Q: How does a nanobody grip a site where greasy, aromatic side chains lie among charged and polar loops? The target is the FKBP-type PPIase domain of trigger factor from Trichlorobacter lovleyi.

Target: GMVLTVDFSFAVPGYPEEETSGKDASVEVGNGRLLPGLEEGLIGMALGETKDITVTMPDDNPNKELAGKPGVFTVTLKEIKKKELP

Starting nanobody, numbered sequentially rather than by an antibody scheme: QVQLVESGGGLVQAGGSLRLSCAASGRTISDLSMGWYRQAPGKQRELVAAISSRGRTYYGDFVKGRFTISRGNAKNTVYLQMNSLSVEDTAVYYCAATEIPIFLLLNLKDGSFDYWGQGTQVTVSS

Structure prediction before any mutation:
């Protein structure tokens, strides 16, 4: 799998922006741990690209206020790394 | 690579308190999502508490305000303060971490975390 370094934001009225955004966040793709649709949207992005990725928040999402609702992540891809095996 | 070492477990009477510690190395905890999970014999491992790199906390339903997760960034350590303990709280408690922001995770099941400690036993006697 690959590990991506991204900046992301997700606009949600009434929700603290610091909880819905991140800079230089590490995300691993290919292992089914990310929000549905997010991984698919990240695959194929070019370095430096900014892309809007639409997701539907799962019913069991940790942020229960968002469960079942659609949302749009704005993501900037900053780095692509190969995951080092243990 | 992140290494996690739990401490603070032991035997406590019902109604008592314990404070668990999870010392991290290899990465600063300010860059990590951290969690506490527990597993009693014959049961599935379940979320006790999680804390995002930004400090937002999440608790399992059974906690009911009795436990508090916190970060000690200066000591690179995550804590679990457990109050009002009952025999149902008897379990091995595990510290867990991932580099992935909690907001991007599908859920807080144990498969969402990459790094795990070896666990510390908590035994609550009546």
């Amino acid at each position: 799998g690959m590990v991506l370094t991204v900046d992301f934001s997700f606009a949600v009225p009434g929700y603290p922006e610091e909880e819905t955004s991140g800079k230089d966040a590490s995300v691993e793709v290919g292992n089914g741990r990310l929000l549905p649709g997010l991984e698919e949207g990240l695959i194929g992005m070019a370095l430096g690209e900014t892309k809007d990725i639409t997701v539907t928040m799962p019913d069991d999402n940790p942020n229960k206020e968002l469960a079942g609702k659609p949302g749009v992540f704005t993501v900037t891809l900053k780095e692509i790394k190969k995951k080092e095996l243990p | 690579q992140v290494q996690l070492v739990e401490s603070g477990g032991g035997l406590v009477q019902a109604g008592g308190s314990l404070r668990l510690s999870c010392a991290a190395s290899g990465r600063t905890i300010s860059d990590l999502s951290m969690g506490w999970y527990r597993q009693a014999p014959g049961k599935q491992r379940e979320l006790v508490a999680a804390i995002s790199s930004r400090g937002r906390t999440y608790y399992g339903d059974f906690v009911k305000g009795r436990f508090t997760i916190s970060r000690g960034n200066a000591k690179n350590t995550v804590y679990l303060q457990m109050n009002s303990l009952s025999v149902e709280d008897t379990a091995v408690y595990y510290c867990a971490a991932t580099e992935i922001p909690i907001f991007l995770l599908l859920n807080l099941k144990d498969g969402s975390f990459d790094y795990w400690g070896q666990g510390t036993q908590v035994t609550v006697s009546s």

A: It has to cover the hydrophobic surface without stranding polar groups away from water. This binder lays CDR3 across the site, with CDR2 alongside. All structures and binding outcomes here are computational estimates, not measurements.

Q: What does arginine in place of Gly111, in CDR3, do?

A: It is predicted to be neutral. Glycine only grazes target Arg33, while arginine hydrogen-bonds to the backbone of target Asn31, and binder Leu105 and Asn107 gain hydrogen bonds too. These additions bring no clear advantage, so the parent, the best design so far, stays.

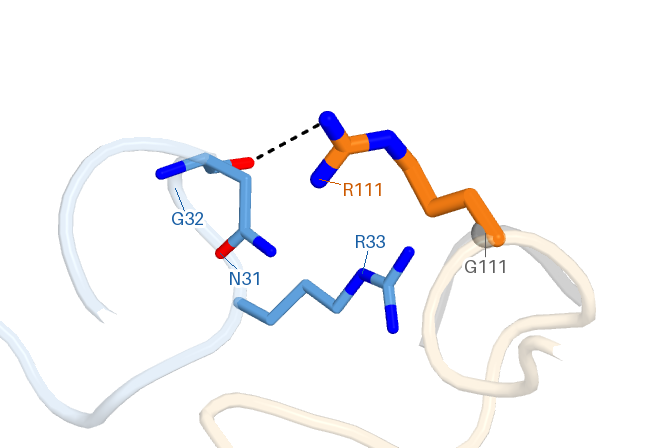
Arginine in place of Gly111, near target Asn31 and Arg33, with the old residue gray, the new one orange and the target blue. Throughout, dashed lines are the polar contacts of just the one model drawn; some don't hold up in repeat predictions, and the text doesn't count them.

Q: And leucine in place of Phe103, also in CDR3?

A: That is predicted to be strongly deleterious. The ring rests against target Phe10, Thr20, Leu66 and Phe73, whereas the mutant cannot be placed with confidence. Leucine may fit this hydrophobic surface poorly, and phenylalanine stays.

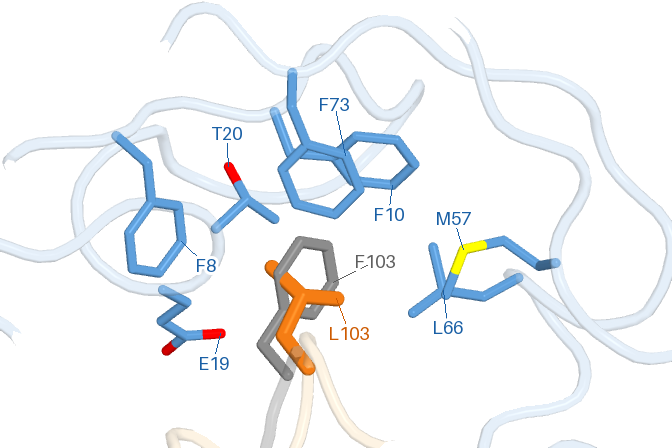
Leucine in place of Phe103, with target Phe10, Thr20, Leu66 and Phe73.

Q: What about tyrosine in place of neighboring Leu104?

A: The prediction is strongly deleterious, so leucine remains. It nestles against target Phe8, Leu38 and Phe73, and its backbone hydrogen-bonds to that of target Leu35. Tyrosine yields no reliable pose, perhaps because a rigid ring with a polar tip suits this pocket badly.

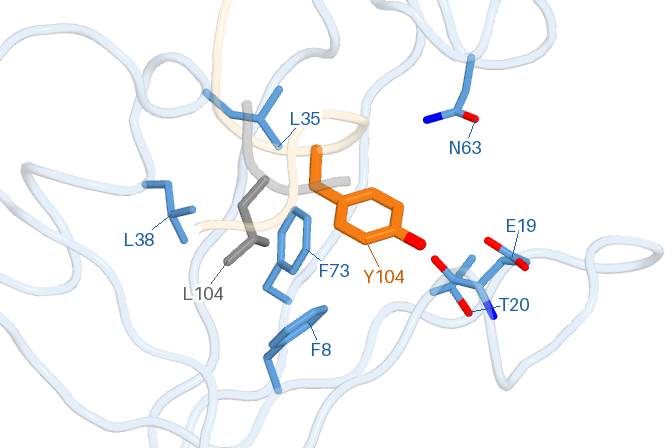
Tyrosine in place of Leu104, laid onto the parent's pose, with target Phe8, Leu35, Leu38 and Phe73.

Q: Methionine in place of Leu108, further along the loop?

A: This too is predicted to be strongly deleterious and is dropped. Leucine leans on target Pro62, but the mutant's placement is uncertain. A branched side chain may cover the proline ring better, though that hardly explains so large an effect.

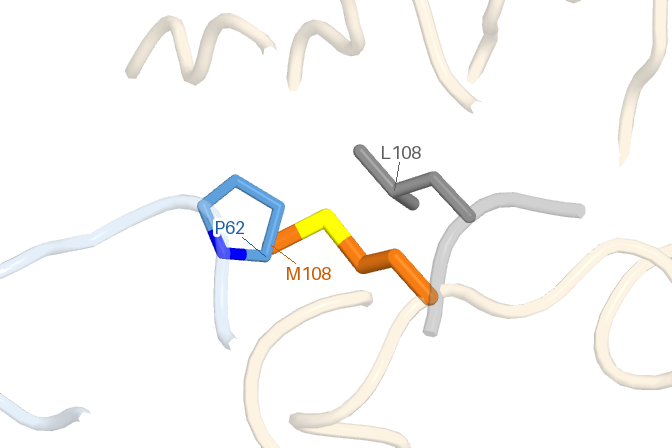
Methionine in place of Leu108, beside target Pro62.

Q: How does methionine in place of Asp114, late in CDR3, fare?

A: It is predicted to be deleterious. Aspartate forms a salt bridge with target Arg33, despite the like charge of target Glu28 nearby, and methionine merely brushes both. Other contacts shift, but losing the charge pair is the likely cost. Aspartate stays.

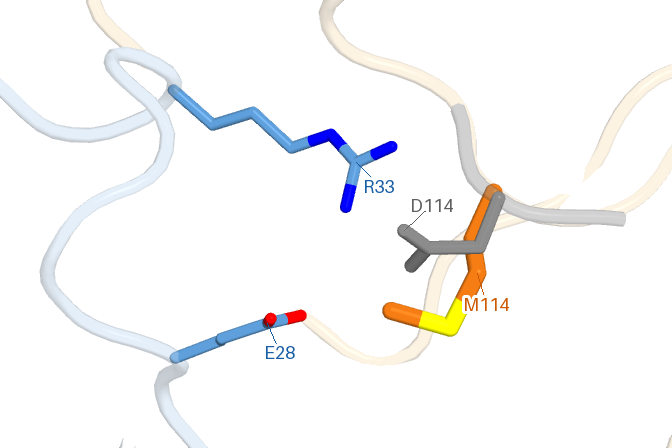
Methionine in place of Asp114, with target Glu28 and Arg33.

Q: Tryptophan in place of Leu105, in mid-CDR3?

A: A strongly deleterious effect is predicted, and the parent stands. Leucine lies against target Arg33, while the mutant has no convincing bound arrangement. The indole may be too bulky here.

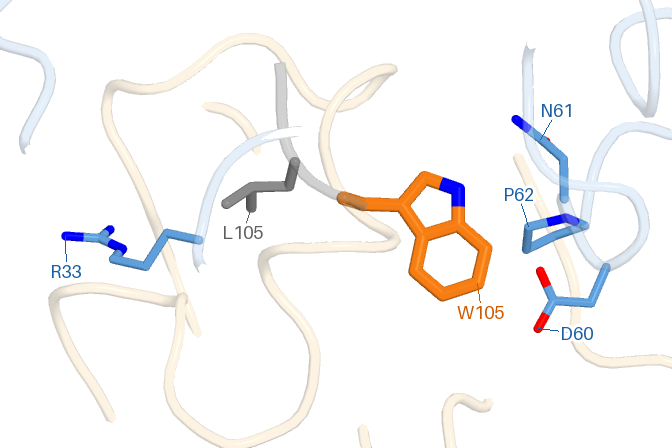
Tryptophan in place of Leu105, with target Arg33, Asp60, Asn61 and Pro62.

Q: Leucine in place of Glu99, early in CDR3?

A: The substitution is predicted to be neutral and is not kept. Either side chain just skims target Ser26, suggesting that charge matters little at this edge.

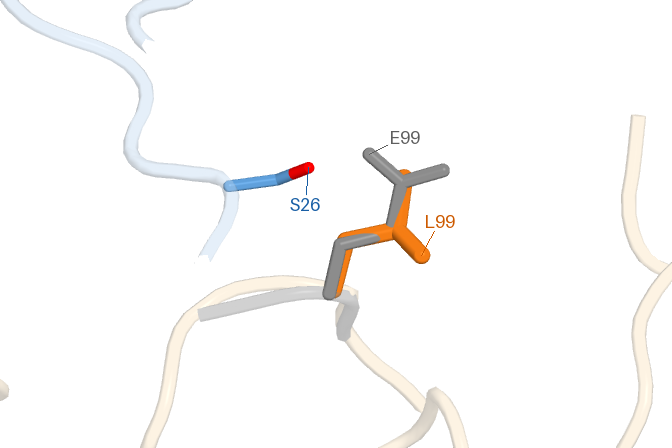
Leucine in place of Glu99, beside target Ser26.

Q: What happens with isoleucine in place of Phe103?

A: It is predicted to be neutral, so phenylalanine stays. Isoleucine trades the ring's contacts for packing against target Phe8. An aromatic ring therefore seems dispensable. Since leucine has the same size as isoleucine yet fares far worse, shape probably matters, including where the side chain branches.

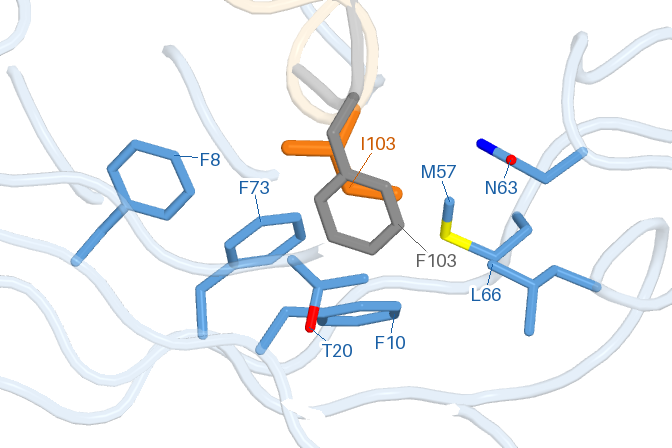
Isoleucine in place of Phe103, with target Phe8, Phe10, Thr20 and Phe73.

Q: And aspartate in place of Leu105?

A: This mutant is predicted to be strongly deleterious and is set aside. Although an acid could in principle pair with target Arg33, no dependable pose emerges. Taken with tryptophan, this suggests that lying against the arginine calls for a nonpolar side chain of moderate size.

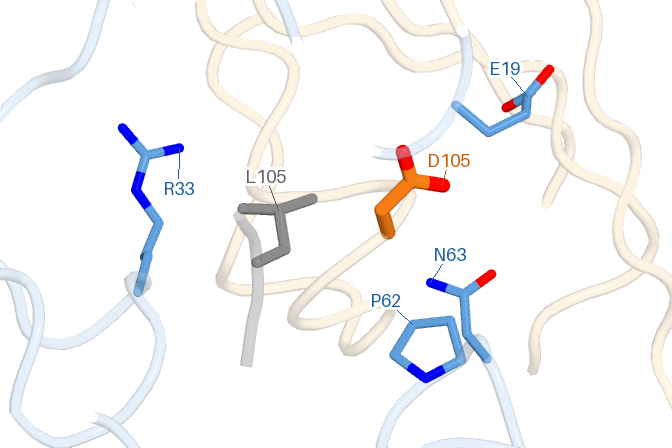
Aspartate in place of Leu105, laid onto the parent's pose, with target Glu19, Arg33, Pro62 and Asn63.

Q: Threonine in place of Asn107, in CDR3?

A: The predicted effect is deleterious, so asparagine remains. Both residues make only glancing contact with target Asp60 and Pro62. Binder Ile100 loses its packing against target Leu34, and binder Phe103 picks up target Met57, but the contacts offer no clear explanation.

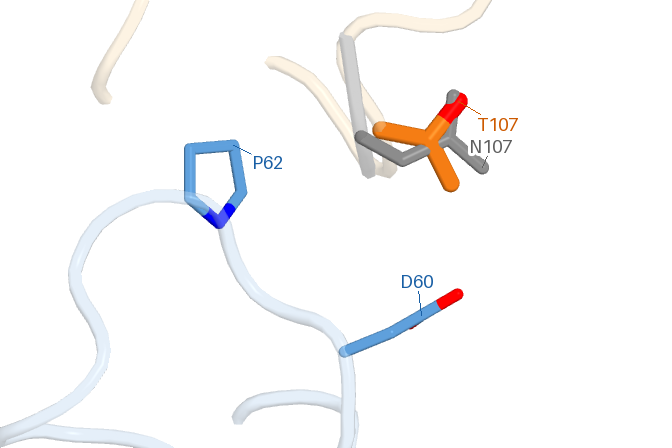
Threonine in place of Asn107, with target Asp60 and Pro62.

Q: What of threonine in place of Ser112, in the same loop?

A: That is predicted to be neutral, leaving the parent unchanged. Threonine keeps the backbone hydrogen bond to target Arg33 and adds packing against it. Hydrogen bonds appear elsewhere in the loop, while binder framework residue Asp61 loses its salt bridge to target Lys64, so gains and losses may cancel.

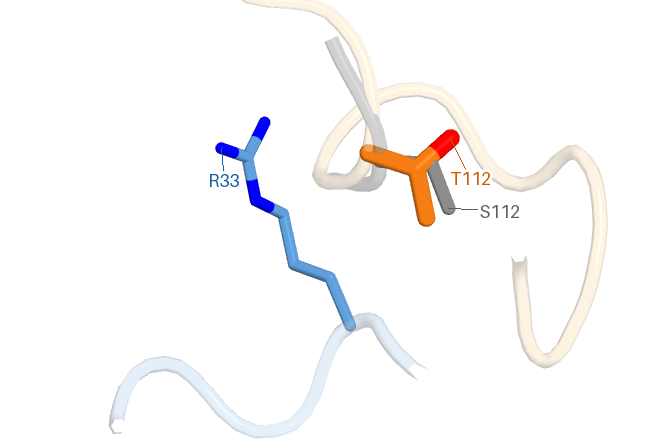
Threonine in place of Ser112, beside target Arg33.

Q: Methionine in place of Leu104?

A: It is predicted to be beneficial, and this mutant becomes the parent. Methionine keeps the contacts with target Phe8, Leu38 and Phe73 and the backbone bond to Leu35, and also reaches target Val27. A slender, flexible chain plausibly fills the pocket in a way that neither leucine nor tyrosine can.

Changes elsewhere may contribute. Binder Arg54 gains a hydrogen bond to target Ser21 and binder Glu99 settles against target Ser26, while binder Phe103 and Arg56 give up some packing.

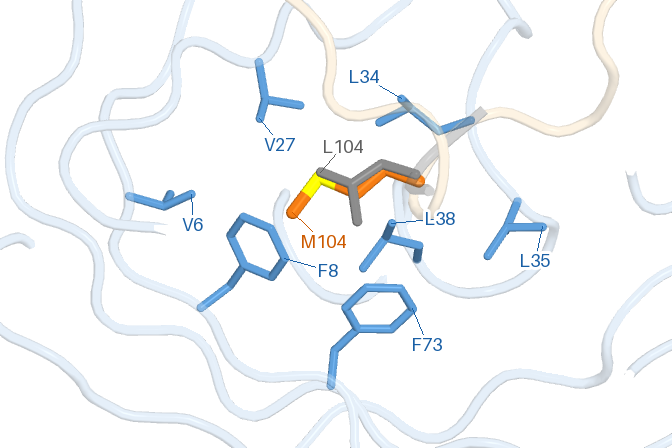
Methionine in place of Leu104, with target Phe8, Val27, Leu35, Leu38 and Phe73.

Q: On that parent, what does alanine in place of Ser112 do?

A: The prediction is neutral, and serine stays. The hydrogen bond to target Arg33 comes from the binder's backbone and survives, which probably explains why serine, threonine and alanine serve about equally.

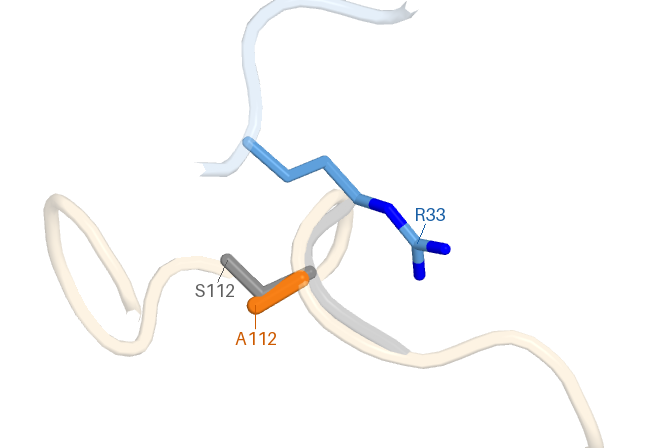
Alanine in place of Ser112, beside target Arg33.

Q: Serine in place of Arg54, in CDR2?

A: This is predicted to be deleterious, so arginine is retained. It hydrogen-bonds to the backbone of target Ser21, whereas serine, presumably too short, makes no lasting contact. Binder Phe103 also loses packing against target Asn63.

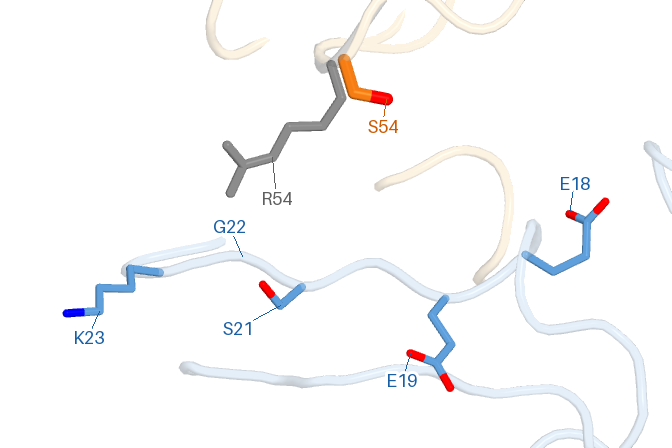
Serine in place of Arg54, with target Glu18, Glu19 and Ser21.

Q: Tyrosine in place of Asn107?

A: It is predicted to be strongly deleterious and is discarded. Asparagine sits lightly by target Asp60 and Pro62, and the mutant has no trustworthy pose. With threonine also unfavorable, asparagine may support the loop's shape in a way its contacts do not reveal.

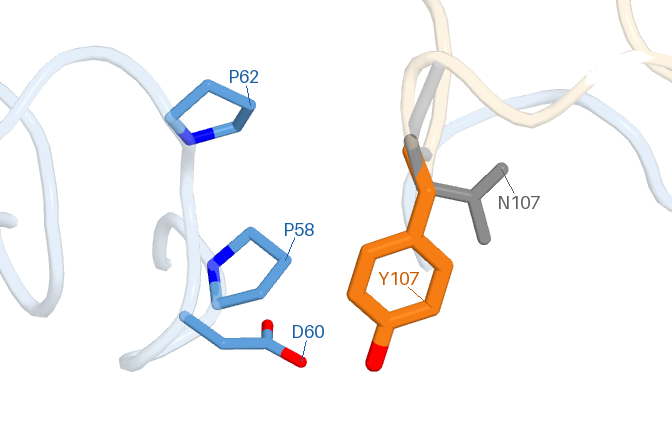
Tyrosine in place of Asn107, with target Pro58, Asp60 and Pro62.

Q: And arginine in place of Leu106, in CDR3?

A: The substitution is predicted to be beneficial and is carried forward. Arginine preserves leucine's backbone bond with target Arg33 and its packing against target Pro36 and Pro58. It adds packing and a salt bridge with target Asp60, plus a backbone hydrogen bond to target Asn61. Its hydrocarbon stem seems to do leucine's job while its charged tip reaches the acid. Nearby, binder Leu105 and Asn107 gain hydrogen bonds to target Asn61 and Asp60, respectively.

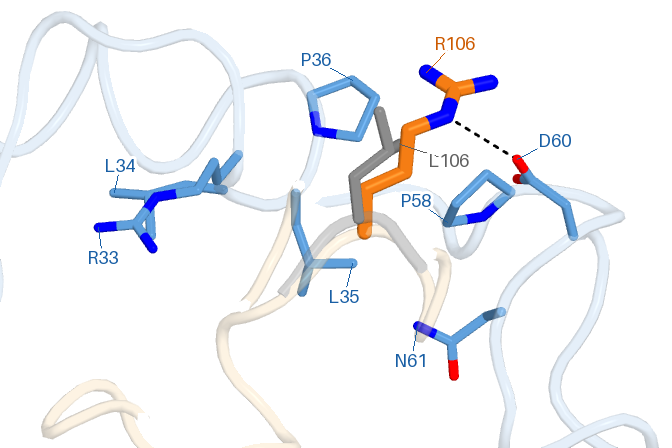
Arginine in place of Leu106, with target Arg33, Pro36, Pro58, Asp60 and Asn61.

Q: Which design comes out best overall?

A: The one with methionine in place of Leu104 and arginine in place of Leu106. Its interface is modelled with confidence, and its predicted binding is far better than the starting nanobody's.

Final sequence: QVQLVESGGGLVQAGGSLRLSCAASGRTISDLSMGWYRQAPGKQRELVAAISSRGRTYYGDFVKGRFTISRGNAKNTVYLQMNSLSVEDTAVYYCAATEIPIFMLRNLKDGSFDYWGQGTQVTVSS

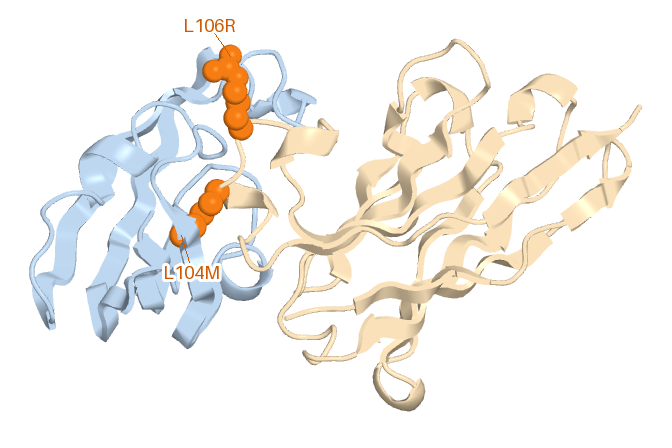
The whole final complex, with the target pale blue, the binder pale orange, and binder Met104 and Arg106 as orange spheres.

Q: So what does this target want from a binder?

A: The predictions favor a closely fitted hydrophobic CDR3 with charged partners at its rim. Binder position 104 does best with flexible methionine against target Phe8, Val27, Leu38 and Phe73. Position 103 accepts phenylalanine or isoleucine, and leucines at 105 and 108 cover target Arg33 and Pro62. At the rim, binder Arg106 pairs with target Asp60, and binder Asp114 with target Arg33. Keeping binder Asn107 and Arg54 is also favored, while positions 99, 111 and 112 tolerate the substitutions tried.

The predictions disfavor large aromatic rings at 104, 105 and 107, an acid at 105, and loss of the acid at 114. They also warn against assuming that a similar side chain is safe, since leucine at 103 and methionine at 108 both fare very poorly.